# Designing a minibinder against a UpxY family transcription antiterminator

The target is a UpxY family transcription antiterminator from Alistipes, possibly one domain of it.

Target sequence: MIDLPEKEHWYALRIFHNKIGTIKARIDRCGFQSYIPMRTVERITEGRLKHVAEPVIPSLLFIRTPREYVEAIRKDPASYASVYCFPGTSTPAEISDHEMEIFMFVTKVGSDRLETVDLALAKGDRIRVTAGIFKGAEGYIARVHNAKRLIVAIEGVAAIATTYIPKSYIEKISL

Starting design: RRKPSKEEEEEFRRIGERAFRVAKETEKREGLTLEAIEDGVFEALKEFGVSEKDSAFVAMILFALLKADR

Predicted starting complex, target first:
């Protein structure tokens, strides 16, 4: 029986056994939003230099679905999926639309400079970018490879460093 | 959101019955996976003009129902 539309939330999944592309294609086909942070890298194929997109984190997939759909994926052994949950529970952890939109914006705009970093770097004063191609983004600043870089993160899931951000382009956000 | 008319309720029932039958046939033919149920339900509900999201919702419910029946 078709019931009322369920509220959709962002969730994070780990997909194993190289099934991430298949699962994402299914989610997209179902009409839900999905996201894999991609970076552009240069590779030599058949003697030619090509720009190739690859996942920053091979197993990580974000989807925006009703919770029941995430539960169905988790219960389907053919999915080879693990769902990020609230600490100490089996309840799928909801990611706010605001946090997810910032994360997607930053990782799409900075796709040529993305690097996974320790979640611990997503600490300290939260900042907002006030100028440049990342204007409007929020996140953290941390030193990575001897340069201060913009860090965006989804709590408990992943932290990604982008590029150097001039100090004049950032302001602290009140706690 | 308004209450559906009697005609709309009957249409929903027919759609659900069609999807349930296809899901059962799919389970017998291919086994119980979310992907197989989704494929079957998408095909079965195209002719009723059911959106991809609504079809996915139906498939999700049927998968959970059939999984619990095992």
């Amino acid at each position: 029986m078709i019931d009322l539309p369920e509220k959709e939330h962002w969730y994070a999944l780990r997909i194993f056994h190289n099934k991430i592309g298949t699962i994402k294609a299914r989610i997209d086909r179902c009409g839900f939003q999905s996201y894999i942070p991609m970076r552009t890298v240069e590779r030599i194929t058949e003697g030619r230099l090509k720009h190739v997109a690859e996942p920053v984190i091979p197993s990580l997939l974000f989807i925006r679905t009703p919770r029941e759909y995430v539960e169905a994926i988790r219960k389907d052994p053919a999915s080879y999926a693990s769902v990020y949950c609230f600490p100490g529970t089996s309840t799928p952890a909801e990611i706010s639309d605001h946090e997810m939109e910032i994360f997607m914006f930053v990782t799409k705009v900075g796709s040529d400079r993305l690097e996974t970093v320790d979640l611990a770097l997503a600490k300290g004063d939260r900042i907002r970018v006030t100028a440049g191609i990342f204007k409007g983004a929020e996140g953290y600043i941390a030193r990575v490879h001897n340069a201060k870089r913009l860090i965006v993160a989804i709590e408990g899931v992943a932290a990604i460093a982008t590029t150097y951000i001039p100090k004049s382009y950032i302001e602290k956000i009140s706690l | 959101r308004r209450k559906p008319s009697k005609e709309e309720e009957e249409e929903f029932r027919r759609i659900g019955e069609r999807a349930f039958r296809v899901a059962k046939e799919t389970e017998k033919r291919e086994g119980l996976t979310l992907e197989a149920i989704e494929d079957g339900v998408f095909e079965a509900l195209k002719e009723f003009g059911v959106s991809e999201k609504d079809s996915a919702f139906v498939a999700m419910i049927l998968f959970a129902l059939l999984k619990a029946d095992r």

All structures and binding effects here are computed estimates, and only experiments could confirm them.

## Helices 2 and 3 facing target R26, R29 and C30

Q: What happens when the starting binder takes R1→Y at its N-terminus and E38→A in helix 2?

A: The pair is expected to hurt, so the starting sequence remains the working design. Binder R1 has no lasting contact with the target, whereas E38 forms a salt bridge with target R26 and both hydrogen-bonds to and rests against target Y69. Alanine cannot supply those polar interactions, which makes it the likelier culprit. However, the variant cannot be placed reliably on the target, and neither substitution is tested alone.

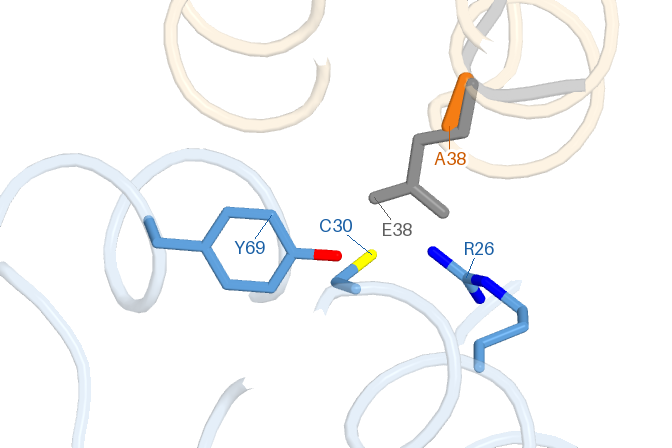
E38→A laid onto the earlier design's pose near target R26, C30 and Y69, with the old side chain gray, the new one orange and target residues blue. Each close-up shows one of several predicted models, with close polar atoms joined by dashes; the text goes by what most predictions agree on, which may be fewer bonds.

Q: How does E52→N, in helix 3, compare?

A: This variant is predicted to bind better and becomes the working design. The glutamate only grazes target R29 and C30. The shorter, neutral asparagine hydrogen-bonds to the backbone of R29 and settles against C30, suggesting that this spot suits an amide able to donate to a backbone carbonyl. Elsewhere, binder E38 gains a salt bridge with target R29, and binder F63 reaches target K75.

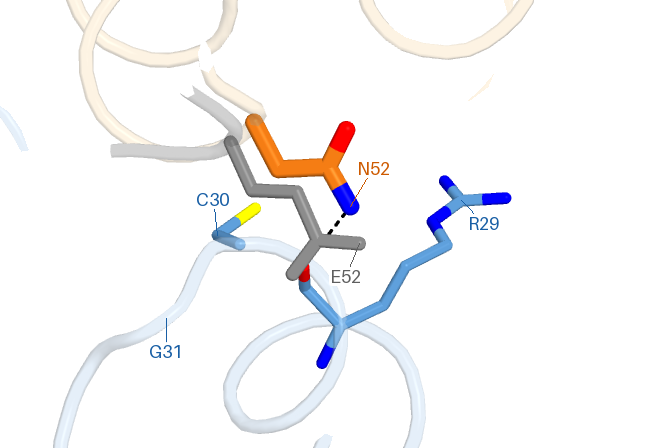
E52→N beside target R29, C30 and G31.

Q: What about R1→H together with F42→Y in helix 2 and F63→Y in helix 3?

A: The combination is predicted to be damaging and is dropped. In the working design, F42 lies against target R29 and C30, and F63 against target A72, K75 and D76. Each tyrosine adds a hydroxyl, which can be costly to bury without a partner. That is only a possible explanation, since three positions change at once and no dependable pose emerges.

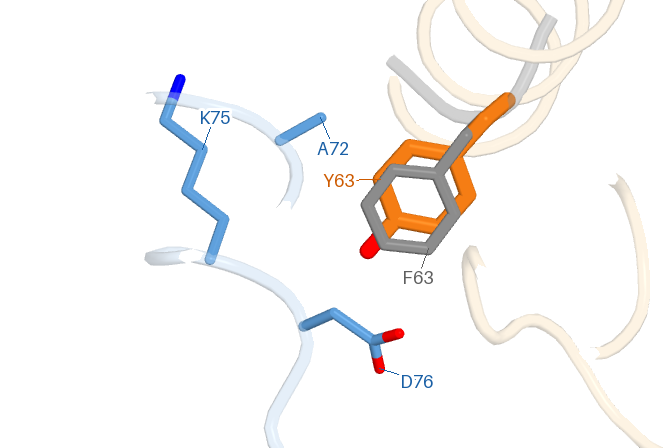
F63→Y with target A72, K75 and D76.

## Binder positions 34 and 57 and the surfaces they face

Q: Suppose the binder takes L34→F in helix 2, with K53→I and K67→M in helix 3. What follows?

A: The variant is predicted to bind far worse and is discarded. Binder L34 normally nestles among target A72, I73 and D76, where a phenyl ring may be too bulky. Binder K53 makes a salt bridge with target E8, leans on G31 and F32, and shares a backbone hydrogen bond with C30. Isoleucine cannot keep that salt bridge. Binder K67 only brushes target K75 and P77. With the new pose uncertain, the loss cannot be assigned to any one substitution.

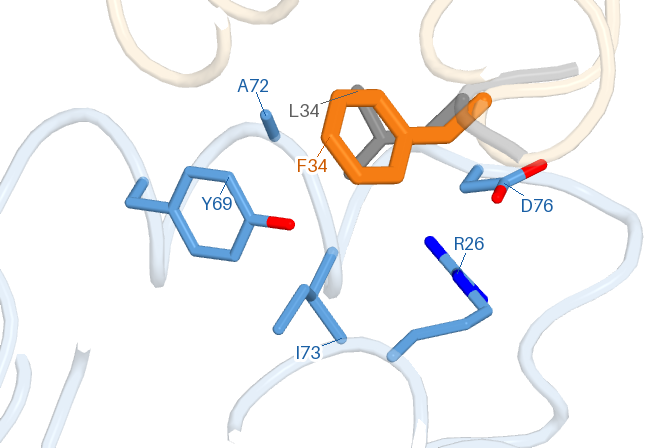
L34→F laid onto the earlier design's pose, with target R26, Y69, A72, I73 and D76.

Q: How do D39→N in helix 2 and F57→Y in helix 3 fare together?

A: The modelled interface improves, and both enter the working design. At binder position 39, a salt bridge with target R29 becomes a hydrogen bond. At 57, a phenylalanine that skims target E6 gives way to a tyrosine that lies against target L4, P5, F32 and P66 and hydrogen-bonds to E8. Binder A56 also gains contact with target F32, and binder M60 with P66, while binder E38 loses its bridge to R29 and K53 its contact with G31. Covering that nonpolar patch is a plausible source of the gain, though the two substitutions are not separated.

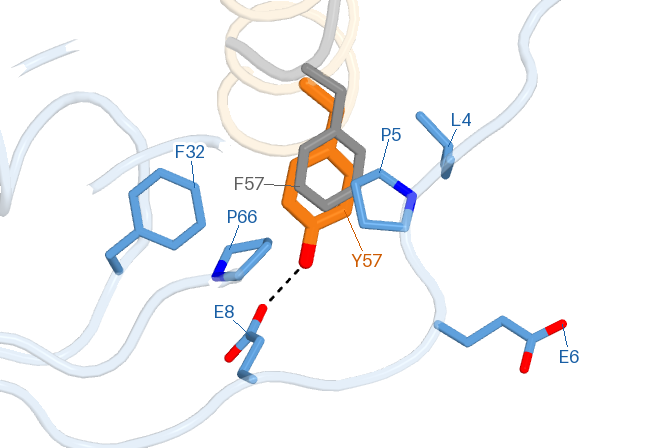
F57→Y among target L4, P5, E6, E8, F32 and P66.

Q: What is the effect of F12→Y in helix 1 combined with L34→A?

A: The modelled interface deteriorates sharply, so neither is kept. Position 12 hardly meets the target's N-terminus with either ring. Binder L34, by now in contact with target Y69, A72, I73 and D76, shrinks to an alanine that only grazes R26, A72 and D76 and lacks the backbone hydrogen bond to D76. Binder Y57 also loses its hold on target E8 and F32. The vacated space at 34 is the likelier cause.

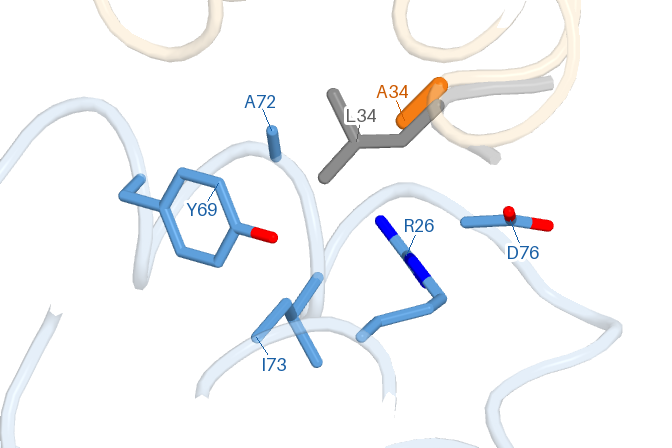
L34→A facing target R26, Y69, A72, I73 and D76.

Q: And L34→N on its own?

A: It is far inferior by the score, and leucine stays. Asparagine keeps the backbone hydrogen bond to target D76, still touches A72 and D76, and even adds a hydrogen bond to the backbone of A72. But it loses target Y69 and I73. Because this substitution stands alone, the inference is firmer: an extra hydrogen bond does not seem to repay the loss of nonpolar packing here.

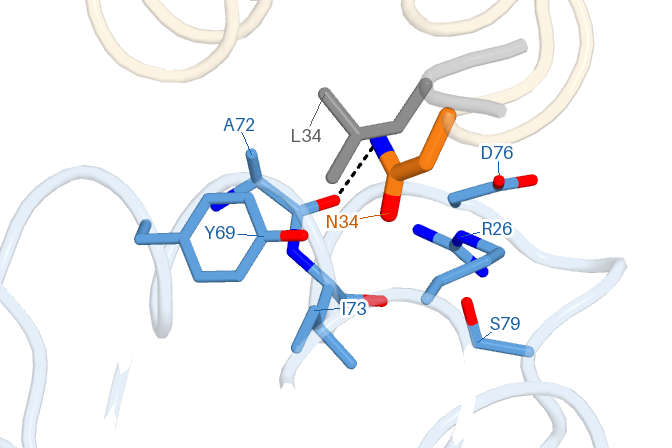
L34→N with target R26, Y69, A72, I73, D76 and S79.

## The start of helix 2 and the loop before it

Q: What if L34→N is paired with E35→W next door?

A: This pair is also expected to hurt badly and is set aside. It replaces both the well-seated leucine and a glutamate that rests on target R26. A tryptophan can stack against arginine, but the prediction gives no trustworthy pose in which to look for that. Since L34→N alone already causes a large predicted loss, we learn little about tryptophan except that it offers no rescue.

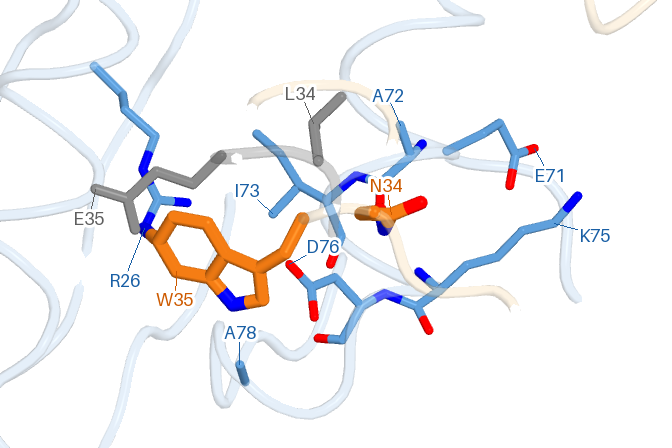
L34→N and E35→W near target R26, E71, A72, I73, K75, D76 and A78.

Q: What does E35→H do alone?

A: Predicted binding is about the same, and the working design keeps E35. Histidine lies against target R26 just as glutamate does. The glutamate makes no salt bridge there, which may be why its charge is dispensable.

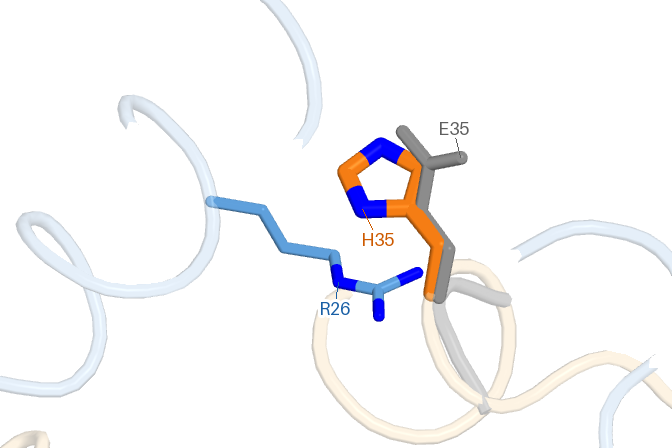
E35→H beside target R26.

Q: How does the binder respond to T33→K, in the loop before helix 2?

A: The substitution is predicted to be tolerated, with no real gain, and is not adopted. Both threonine and lysine touch target A78. Although the acidic target D76 is nearby, the lysine forms no salt bridge with it.

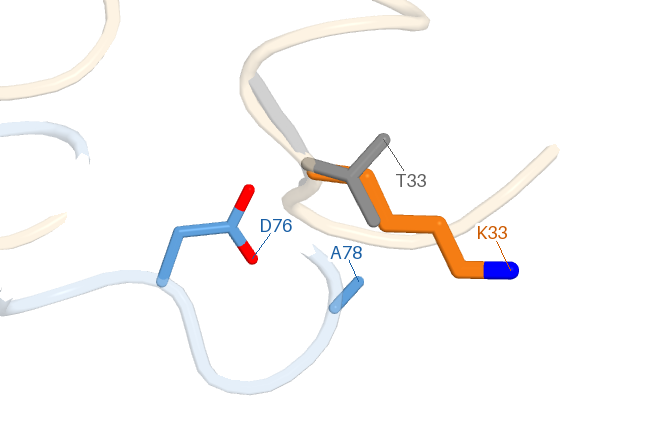
T33→K near target D76 and A78.

## Helix 3 and its neighbors along the interface

Q: What comes of E7→K in helix 1 plus I61→M and A64→M in helix 3?

A: The set is predicted to be advantageous, and all three are carried forward. Binder position 7 stays clear of the target either way, and position 61 gives up a faint contact with target D3. The visible gain is at 64, where alanine makes no steady contact but the long, flexible methionine reaches target A72 and K75. Binder M60 meanwhile loses target P66. The new packing by M64 is the most natural explanation, although no variant isolates it.

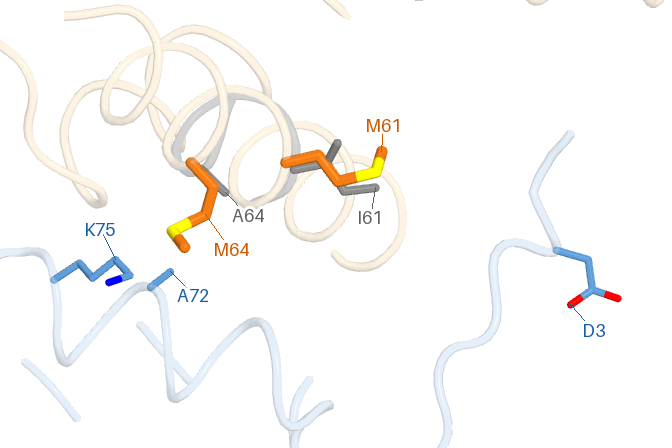
A64→M and I61→M with target D3, A72 and K75.

Q: What happens with L34→I and F63→L?

A: Predicted binding is far worse, and both are rejected. Isoleucine, which branches closer to the backbone than leucine, keeps target Y69 and A72 but loses I73 and D76, including the backbone hydrogen bond. Leucine at 63 only skims target A72, where phenylalanine covers A72, K75 and D76.

Neighbors shift too: binder M64 leaves target A72 and K75 for E68, binder T33 moves from A78 to D76, and binder M60 regains P66. Both substitutions are hydrophobic, so shape appears to matter as well, though we cannot divide the blame.

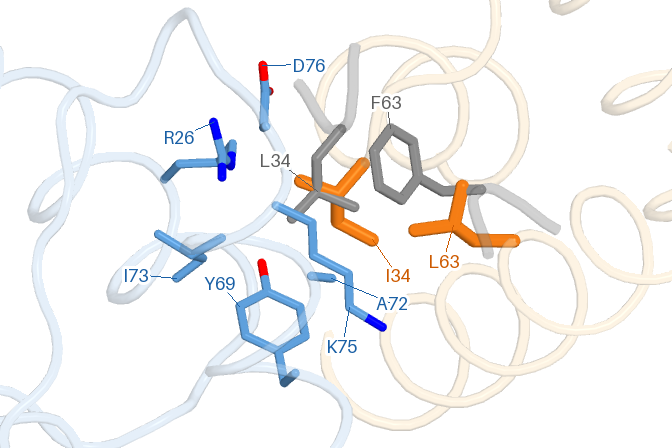
L34→I and F63→L against target R26, Y69, A72, I73, K75 and D76.

Q: How does Y57→L compare with the working design?

A: The leucine variant is superior by the score and takes over as the working design. It retains contact with target L4, F32 and P66 while giving up the hydrogen bond to E8. Binder D54 and V58 now also touch target L4. The hydroxyl therefore seems unnecessary, and the smaller side chain may let this part of helix 3 fit more snugly against the target's N-terminal loop.

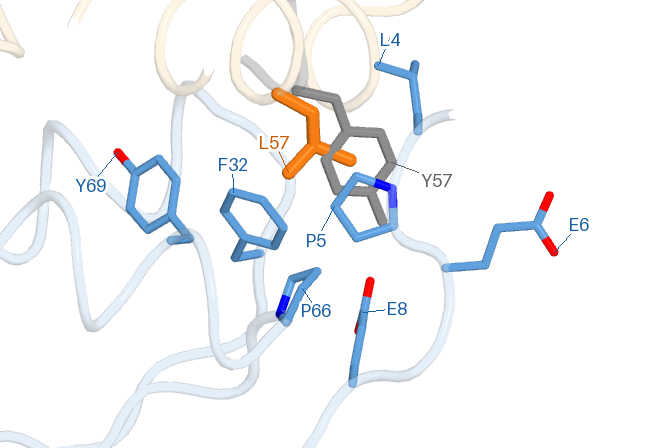
Y57→L among target L4, P5, E6, E8, F32, P66 and Y69.

## The edges at target R26, R29 and K75

Q: What does E35→A do in helix 2?

A: The modelled interface is essentially unchanged in quality, and E35 stays. Even alanine touches target R26. Together with the histidine result, this suggests that the contact asks little of the side chain beyond its base.

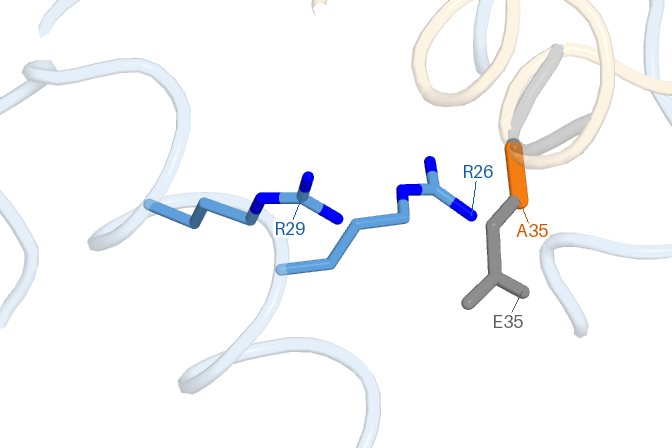
E35→A near target R26 and R29.

Q: And K67→Y, near the end of helix 3?

A: It is expected neither to help nor to hurt, and the lysine is retained. Either residue rests against target K75. Removing a positive charge beside a target lysine might seem attractive, but the contacts show nothing new from the ring.

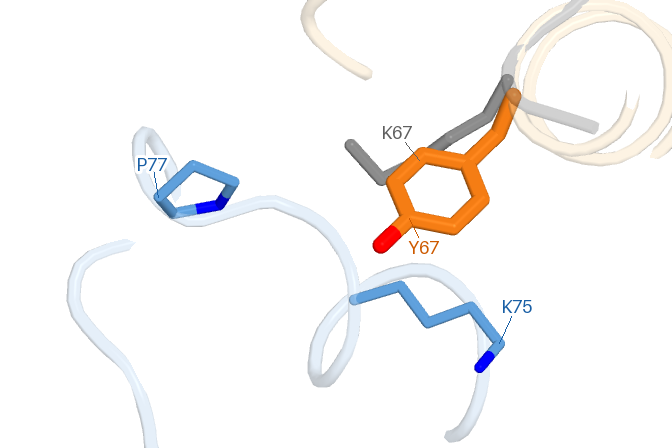
K67→Y beside target K75 and P77.

Q: What is the result of combining E35→D, N39→H and K67→R?

A: The variant is predicted to bind about as well as the working design, which is left as it is. Binder D35 keeps the contact with target R26 and adds a salt bridge to R29, while H39 loses the hydrogen bond that asparagine makes to R29. Binder R67 stays against target K75 and hydrogen-bonds to its backbone. The gains and the loss may cancel, or these polar contacts may each be worth little.

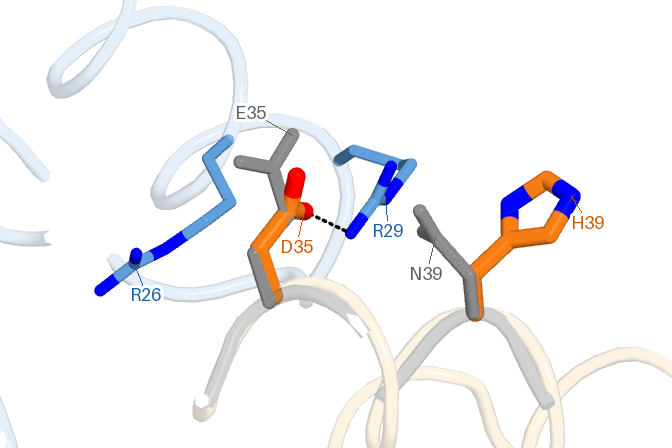
E35→D and N39→H facing target R26 and R29.

## The whole interface

The best design overall is the one reached with Y57→L. It differs from the start by E7→K, D39→N, E52→N, F57→L, I61→M and A64→M. It is predicted to bind far better than the starting design, and its interface is modelled with confidence.

Final design: RRKPSKKEEEEFRRIGERAFRVAKETEKREGLTLEAIENGVFEALKEFGVSNKDSALVAMMLFMLLKADR

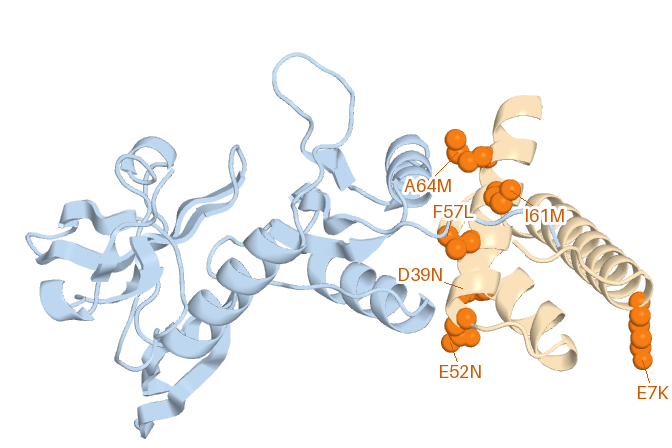
The final complex, with the target pale blue, the binder pale orange and the side chains that differ from the start as orange spheres.

The predictions favor well-fitted nonpolar side chains on two patches of this target. Against target Y69, A72, I73 and D76, they favor leucine at binder position 34, flanked by F63 and M64 over target A72 and K75, with M60 on E68, Y69 and A72. Against target L4, F32 and P66, they prefer leucine to tyrosine at binder position 57.

Among the polar contacts, they favor asparagine at binder position 52, bonded to the backbone of target R29. Binder E38, paired with target R26 and Y69, and binder K53, paired with target E8, look worth keeping, as does F42 on target C30, though each is changed only alongside other substitutions. Binder positions 33, 35 and 67 accept several side chains with little predicted effect.

The main thing to avoid is replacing L34, since every variant that does so is predicted to bind far worse, with the clearest evidence against polar asparagine. Variants that alter F63 also fare poorly, although never with that substitution alone. Throughout, the predictions give little reason to trade good packing for an extra hydrogen bond.